The target is a ferredoxin family protein: MAPQNPFGLPRKEIKWFPTINHELCTGCGICVEFCPEHVYEKQGDKAVVVRPYDCLVGCESCRPRCPVGAISFPSRQELKQMLRELREKYGYR

The starting binder is a nanobody: QLQLVESGGGLVQAGGSMRLSCAASRNIDNYVVGWHRQAPGKQRELVAKIALGYTSHADSVKGRFTISRDNTKNTVYLQMNSLKVEDTAVYYCAAIEIRSTERYWGQGTQVTVSS

The two are predicted to dock like this:
Amino acid sequence: MAPQNPFGLPRKEIKWFPTINHELCTGCGICVEFCPEHVYEKQGDKAVVVRPYDCLVGCESCRPRCPVGAISFPSRQELKQMLRELREKYGYR
Amino acid sequence: QLQLVESGGGLVQAGGSMRLSCAASRNIDNYVVGWHRQAPGKQRELVAKIALGYTSHADSVKGRFTISRDNTKNTVYLQMNSLKVEDTAVYYCAAIEIRSTERYWGQGTQVTVSS
Repeated sequence: MAPQNPFGLPRKEIKWFPTINHELCTGCGICVEFCPEHVYEKQGDKAVVVRPYDCLVGCESCRPRCPVGAISFPSRQELKQMLRELREKYGYR
Repeated sequence: QLQLVESGGGLVQAGGSMRLSCAASRNIDNYVVGWHRQAPGKQRELVAKIALGYTSHADSVKGRFTISRDNTKNTVYLQMNSLKVEDTAVYYCAAIEIRSTERYWGQGTQVTVSS
């Protein structure tokens, strides 16, 4: 179960979730079966991110399991910057 | 670096069949290989793709077109059945290296479906 306020911040303001390159995705369904948070569903011949905010912030364990490399996430640097900006917005350090 | 050469296009009557071939200059096991098409005045669209034993087909061609690969050759095929006039387009073979953004295109082969 994903935390409601990870890092003390509203989950939906943290833009951390997978993106699927549909030019590569073959619809094999490995990510659907792997993700314990049920972020993906198979729709026809492709996998779709249906619950992006159920992805655990900082988790990218599904990325290396995609046999065609179709899954991407923000970089660790982008996550750090994103969290810094949100902390400033809400008056945290 | 990777060369792709399409063949098999031409003129065909509606309802007919045609097979396109995409010959690669080297082994394609590490590539997602696909067929795209572009009709006059339209954007290029993905038709079908194959990688690692998995295939995917666009809804507009599902049940009529089948992508396949000859594992003993560096060749990918597109079997096109029940052809319609709207299938008329230049068909391009494309390959994307797995875990990469590097893409290679063939020069295309014309398919013309006449009524």

The site lies mostly on target loops, around Asn21 to Cys28, Asp45, and Pro67 and Val68. It offers hydrophobic side chains, exposed backbone and the negative charges of Glu23 and Asp45. The nanobody, numbered sequentially along its chain, meets it mainly through CDR2 and CDR3.

All structures and binding outcomes here are computed predictions, not assay results. Each mutant is built on and compared with the template, meaning the best design so far.

Together, the binder changes Ser56Arg, His57Arg and Arg99Ile are predicted to harm binding. In the template, Ser56 grazes target Thr26 and Asp45, His57 hydrogen-bonds to Asp45 through its backbone, and Arg99 bonds to the target backbone at Cys66 and Val68. The mutant has no reliable modelled pose, and no single change can be blamed.

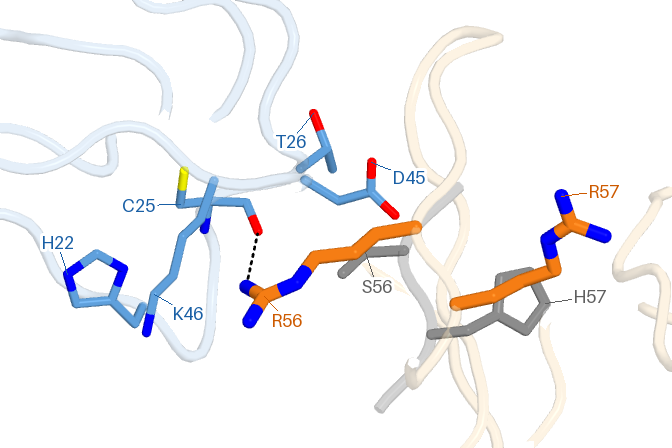
Ser56Arg and His57Arg near target Thr26 and Asp45, with old side chains in gray, new ones in orange and target residues in blue. Only one of the repeated predictions is pictured each time, with dashes for its possible hydrogen bonds; a bond that most other predictions lack is treated as absent in the text.

The binder next receives Lys49Val, and the predicted outcome is a steep decline. Lys49 hydrogen-bonds to the backbone of target His22 and Cys25. Valine is short and has no side-chain donor, which probably explains why the mutant finds no convincing placement.

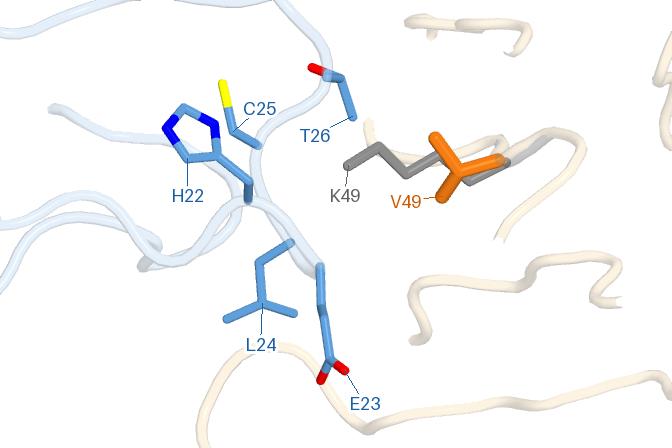
Lys49Val laid onto the template's pose, beside target His22 and Cys25.

Ile98Met is likely an improvement. Both side chains rest against target Val68, but with methionine the neighbouring binder Arg99 gains a hydrogen bond to the backbone of target Pro67. A flexible, unbranched hydrophobic residue may let the loop settle better. This mutant becomes the template.

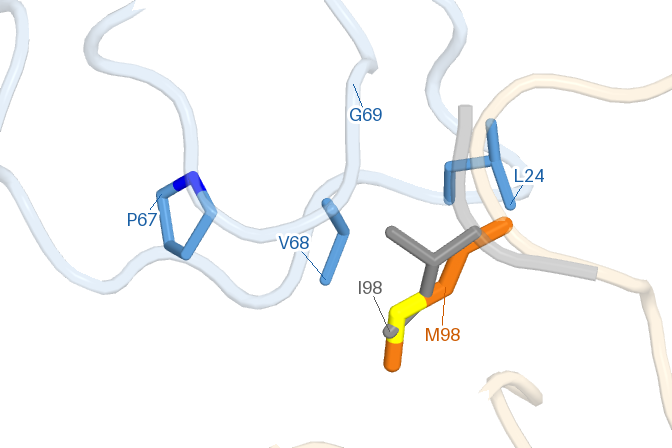
Ile98Met with target Leu24, Pro67 and Val68.

Versus the template, the mutant with Ser56Asp and Arg103Tyr is probably a much weaker binder. Ser56 lies against target Asp45, and Arg103 forms a salt bridge with target Glu23. No dependable pose emerges. Placing an acid beside Asp45 could cause repulsion, though that effect is not separated from the tyrosine's.

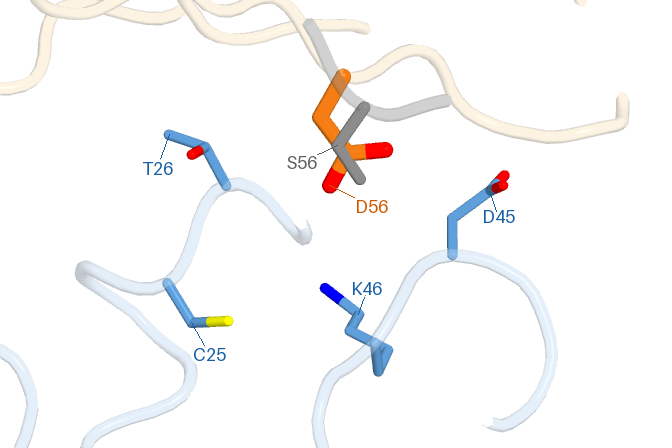
Ser56Asp near target Thr26 and Asp45.

For Arg99Phe, predicted binding stays about level. Phenylalanine gives up arginine's hydrogen bonds to the backbone of target Cys66 and Pro67, keeps the main-chain bond with Val68, and lies across Pro67, Val68 and Gly69. The added packing may offset the lost bonds. The template keeps arginine.

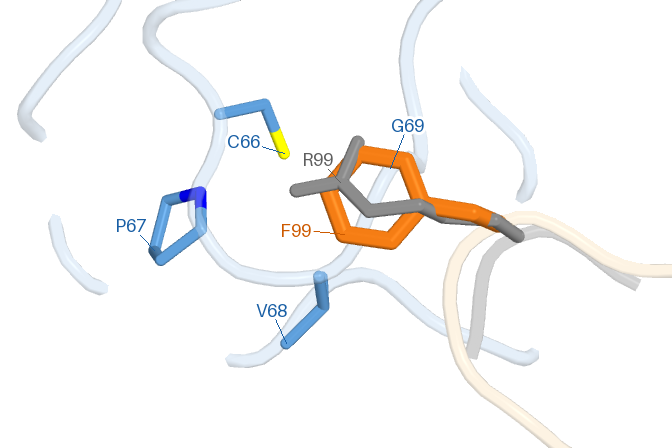
Arg99Phe beside the target stretch from Cys66 to Gly69.

Combining Lys49Gly, Tyr54Asn and Arg99Asp is predicted to be very harmful. The changes remove the lysine and arginine that bond to target backbone, along with the ring covering target Thr26 and Cys28, and the mutant cannot be placed reliably. Losing Lys49 might be enough, given Lys49Val.

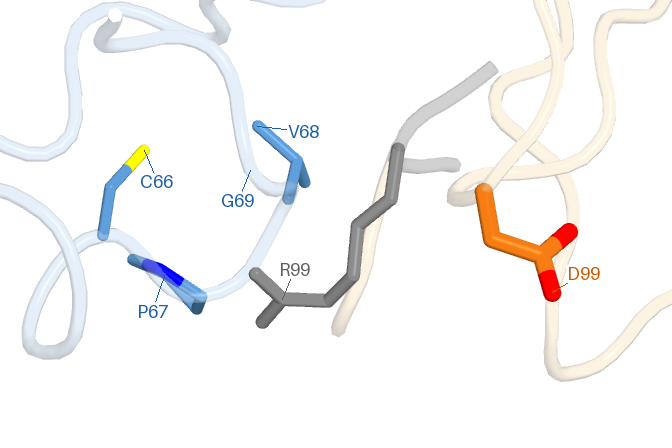
Arg99Asp laid onto the template's pose, near target Cys66, Pro67 and Val68.

Changing the binder by Arg99Met brings a decline in computed binding. Like phenylalanine, methionine trades arginine's side-chain hydrogen bonds for packing along target Pro67 to Gly69, and binder Leu52 now also reaches target Val68. The contacts do not explain why it fares worse than the ring.

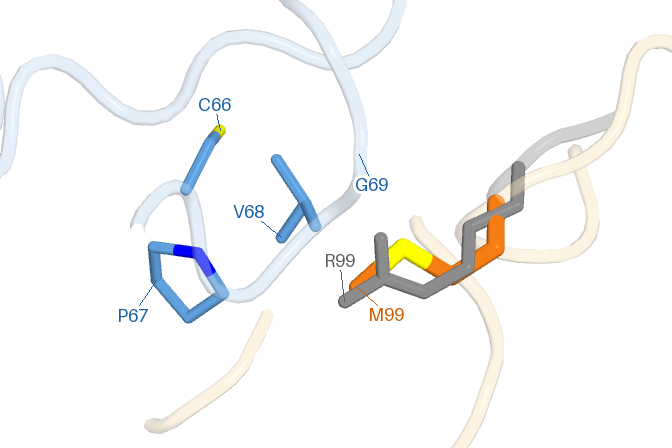
Arg99Met with target Pro67, Val68 and Gly69.

Arg103Ile is likely a wash. The salt bridge to target Glu23 gives way to simple packing against that residue, while binder Lys49 gains packing against target Cys25. The charge pair therefore seems replaceable, though the template stays as it is.

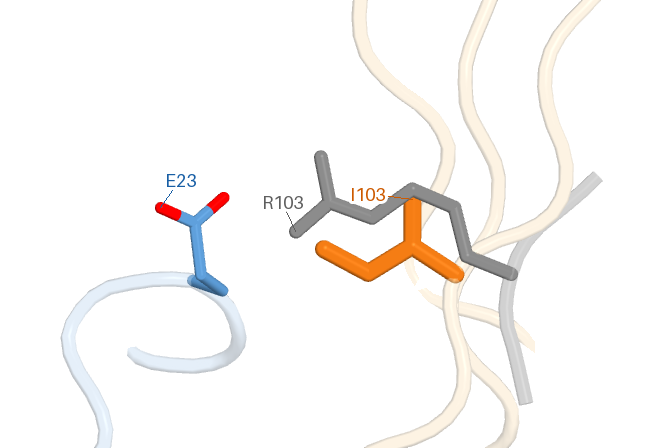
Arg103Ile beside target Glu23.

Compared with the template, Ala51Arg is expected to bind far more weakly. Ala51 only brushes target Thr26 and Val68, and the mutant has no trustworthy pose. There may be too little room here for a long, charged side chain.

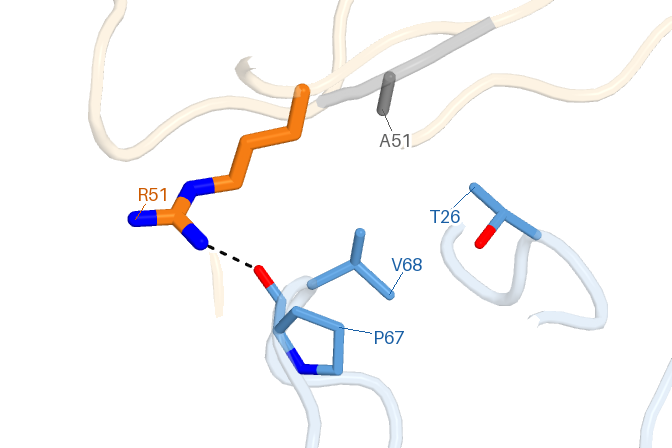
Ala51Arg near target Thr26, Pro67 and Val68.

With Ser56Gln, Met98Arg and Arg99Lys, predicted binding heads sharply downward. The original residues touch target Asp45 and the stretch from Cys66 to Gly69, and no credible pose shows what their replacements do. Putting a charge against hydrophobic Val68 is one plausible cost.

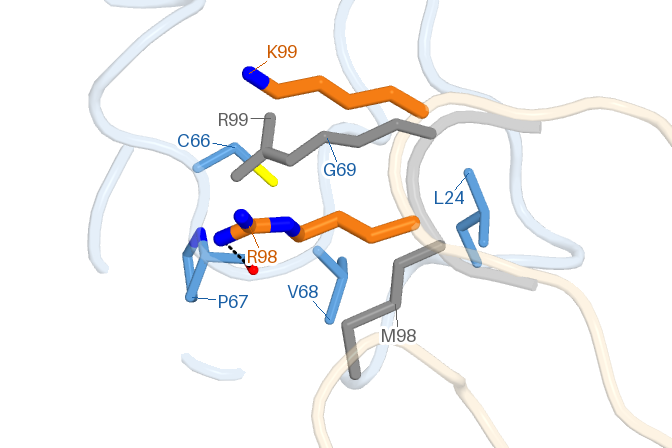
Met98Arg and Arg99Lys with target Leu24, Pro67 and Val68.

For modelled binding, the combination of Ala51Ser, Tyr54Arg and Met98Asp is severely damaging. Charged residues replace both the tyrosine lying on target Thr26 and Cys28 and the methionine on Val68. Burying charge is costly, which may be why no clear pose appears, but the individual effects are unknown.

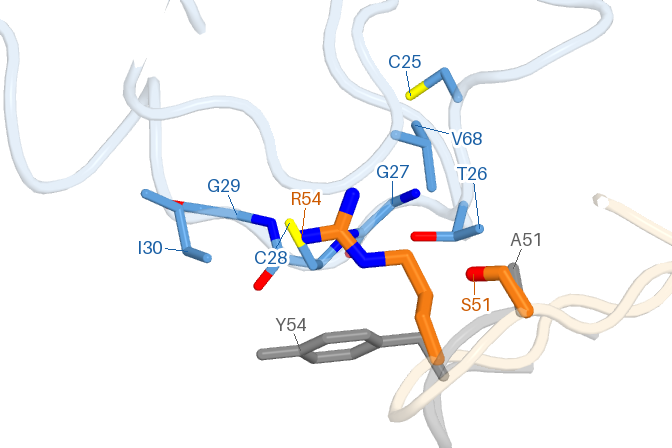
Tyr54Arg and Ala51Ser laid onto the template's pose, near target Thr26, Cys28 and Val68.

The binder takes Tyr54Leu and Met98Val, and the predicted result is a decline. Leucine still touches target Thr26 and Cys28, and valine still touches Val68. Binder Leu52 gains contact with Val68, while Arg99 loses its bond to target Pro67. The smaller side chains may cover the same surfaces less fully.

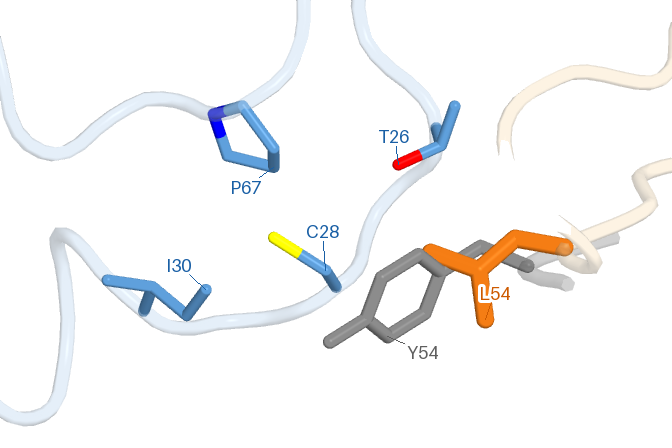
Tyr54Leu with target Thr26, Cys28, Ile30 and Pro67.

Ala51Asn, Ile96Phe and Arg103Ser together are likely a setback. Asn51 meets target Val68, but Phe96 keeps only Glu23 of isoleucine's partners, dropping Leu24, and Ser103 loses the salt bridge with nothing steady in its place. Binder Tyr54 takes over from Leu52 against target Pro67, and Arg99 loses its bonds to Pro67 and Val68. The losses are too scattered to pin on one change.

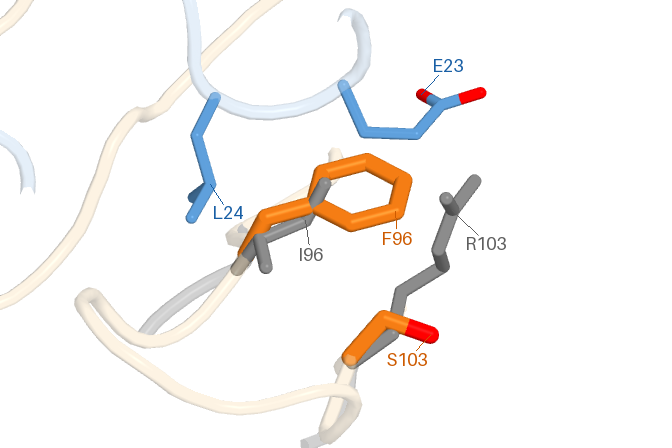
Ile96Phe and Arg103Ser beside target Glu23 and Leu24.

Versus the template, the mutant with Ile28Leu and Glu97His is predicted to be the stronger binder. Before and after, binder position 28 makes no lasting target contact and position 97 only skims target Leu24. Arg99 even loses its hydrogen bonds to target Cys66, Pro67 and Val68, so the contacts do not account for the gain. Both changes enter the template.

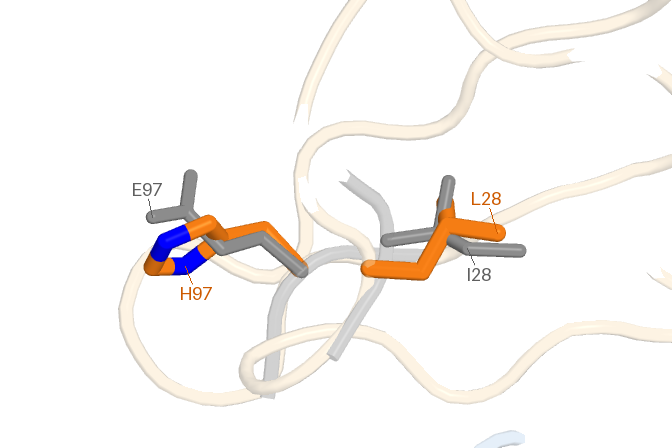
Ile28Leu and Glu97His, with no target residue close enough to be drawn.

With Gly53Glu, Ile96Leu and Thr101Leu, computed binding moves upward. Position 53 has no stable target contact either way, and Leu96 keeps isoleucine's contacts with target Glu23 and Leu24. Leu101 sits against Leu24, which threonine hardly reached. Better burial of that leucine is a reasonable explanation, although no mutant isolates it. All three changes are carried forward.

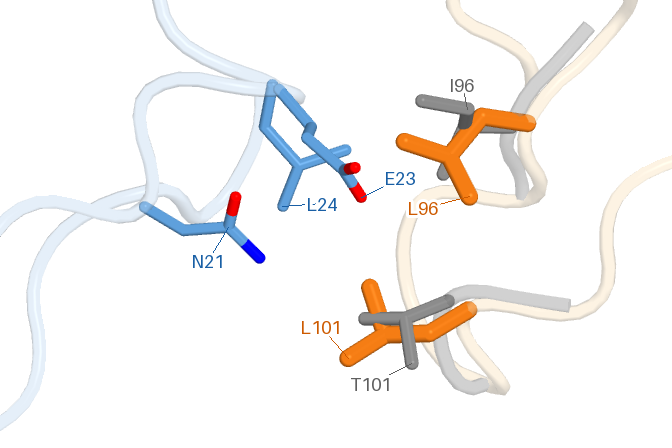
Ile96Leu and Thr101Leu with target Asn21, Glu23 and Leu24.

Arg103Lys is predicted to be inconsequential for binding. Lysine retains the positive charge and the salt bridge with target Glu23, so little changes at the interface. Arginine stays in the template.

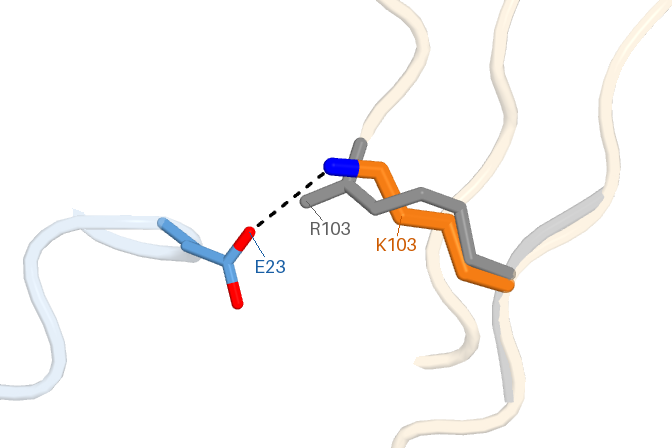
Arg103Lys beside target Glu23.

When His57Tyr and Met98Arg are introduced, the expected outcome is a large decline. Tyr57 preserves the backbone hydrogen bond to target Asp45. Arg98 still touches target Val68, and adds contact with Leu24 and a bond to the backbone of Pro67. These contacts alone would not suggest a loss. Burying a charge between hydrophobic residues may outweigh them, though the tyrosine could also contribute.

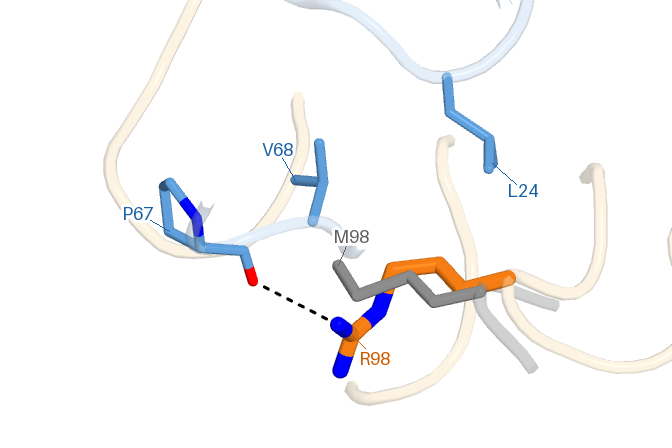
Met98Arg with target Leu24, Pro67 and Val68.

The best design overall carries Ile28Leu, Gly53Glu, Ile96Leu, Glu97His, Ile98Met and Thr101Leu. It is predicted to bind far better than the starting nanobody, with moderate confidence in the modelled interface.

Its sequence is: QLQLVESGGGLVQAGGSMRLSCAASRNLDNYVVGWHRQAPGKQRELVAKIALEYTSHADSVKGRFTISRDNTKNTVYLQMNSLKVEDTAVYYCAALHMRSLERYWGQGTQVTVSS

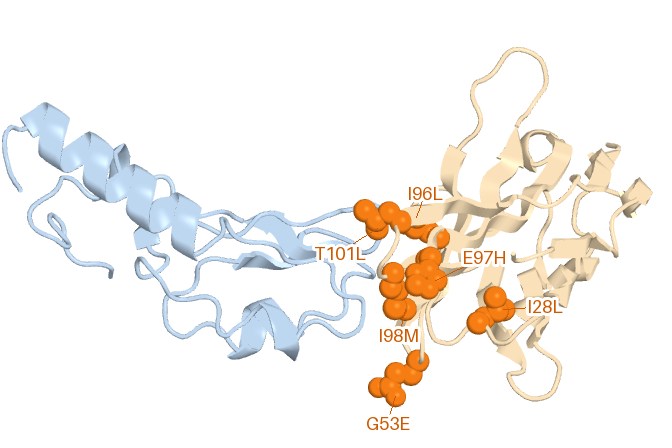
The whole final complex, with the target in pale blue, the binder in pale orange and side chains that differ from the start as orange spheres.

For this target, the predictions favor hydrophobic cover over Leu24 and Val68, supplied by binder Val32, Leu96, Met98 and Leu101. In CDR2, they favor Lys49 donating hydrogen bonds to the backbone of target His22 and Cys25, a small residue at 51, and probably a ring at 54 spanning target Thr26, Cys28 and Pro67, although Tyr54 is never changed alone. Binder Leu52 also rests on Pro67, while Ser56, the backbone of His57 and a salt bridge from Lys62 hold target Asp45.

Other binder positions allow more choice. Arginine, lysine and isoleucine fare alike at 103, opposite target Glu23. Position 99 accepts phenylalanine but does worse with methionine, and its hydrogen bonds are absent from the best design.

The predictions argue most directly against losing Lys49 or placing arginine at 51. Charged residues at 54 or 98, and larger or charged ones at 56, also look best avoided, though that evidence comes only from combined changes.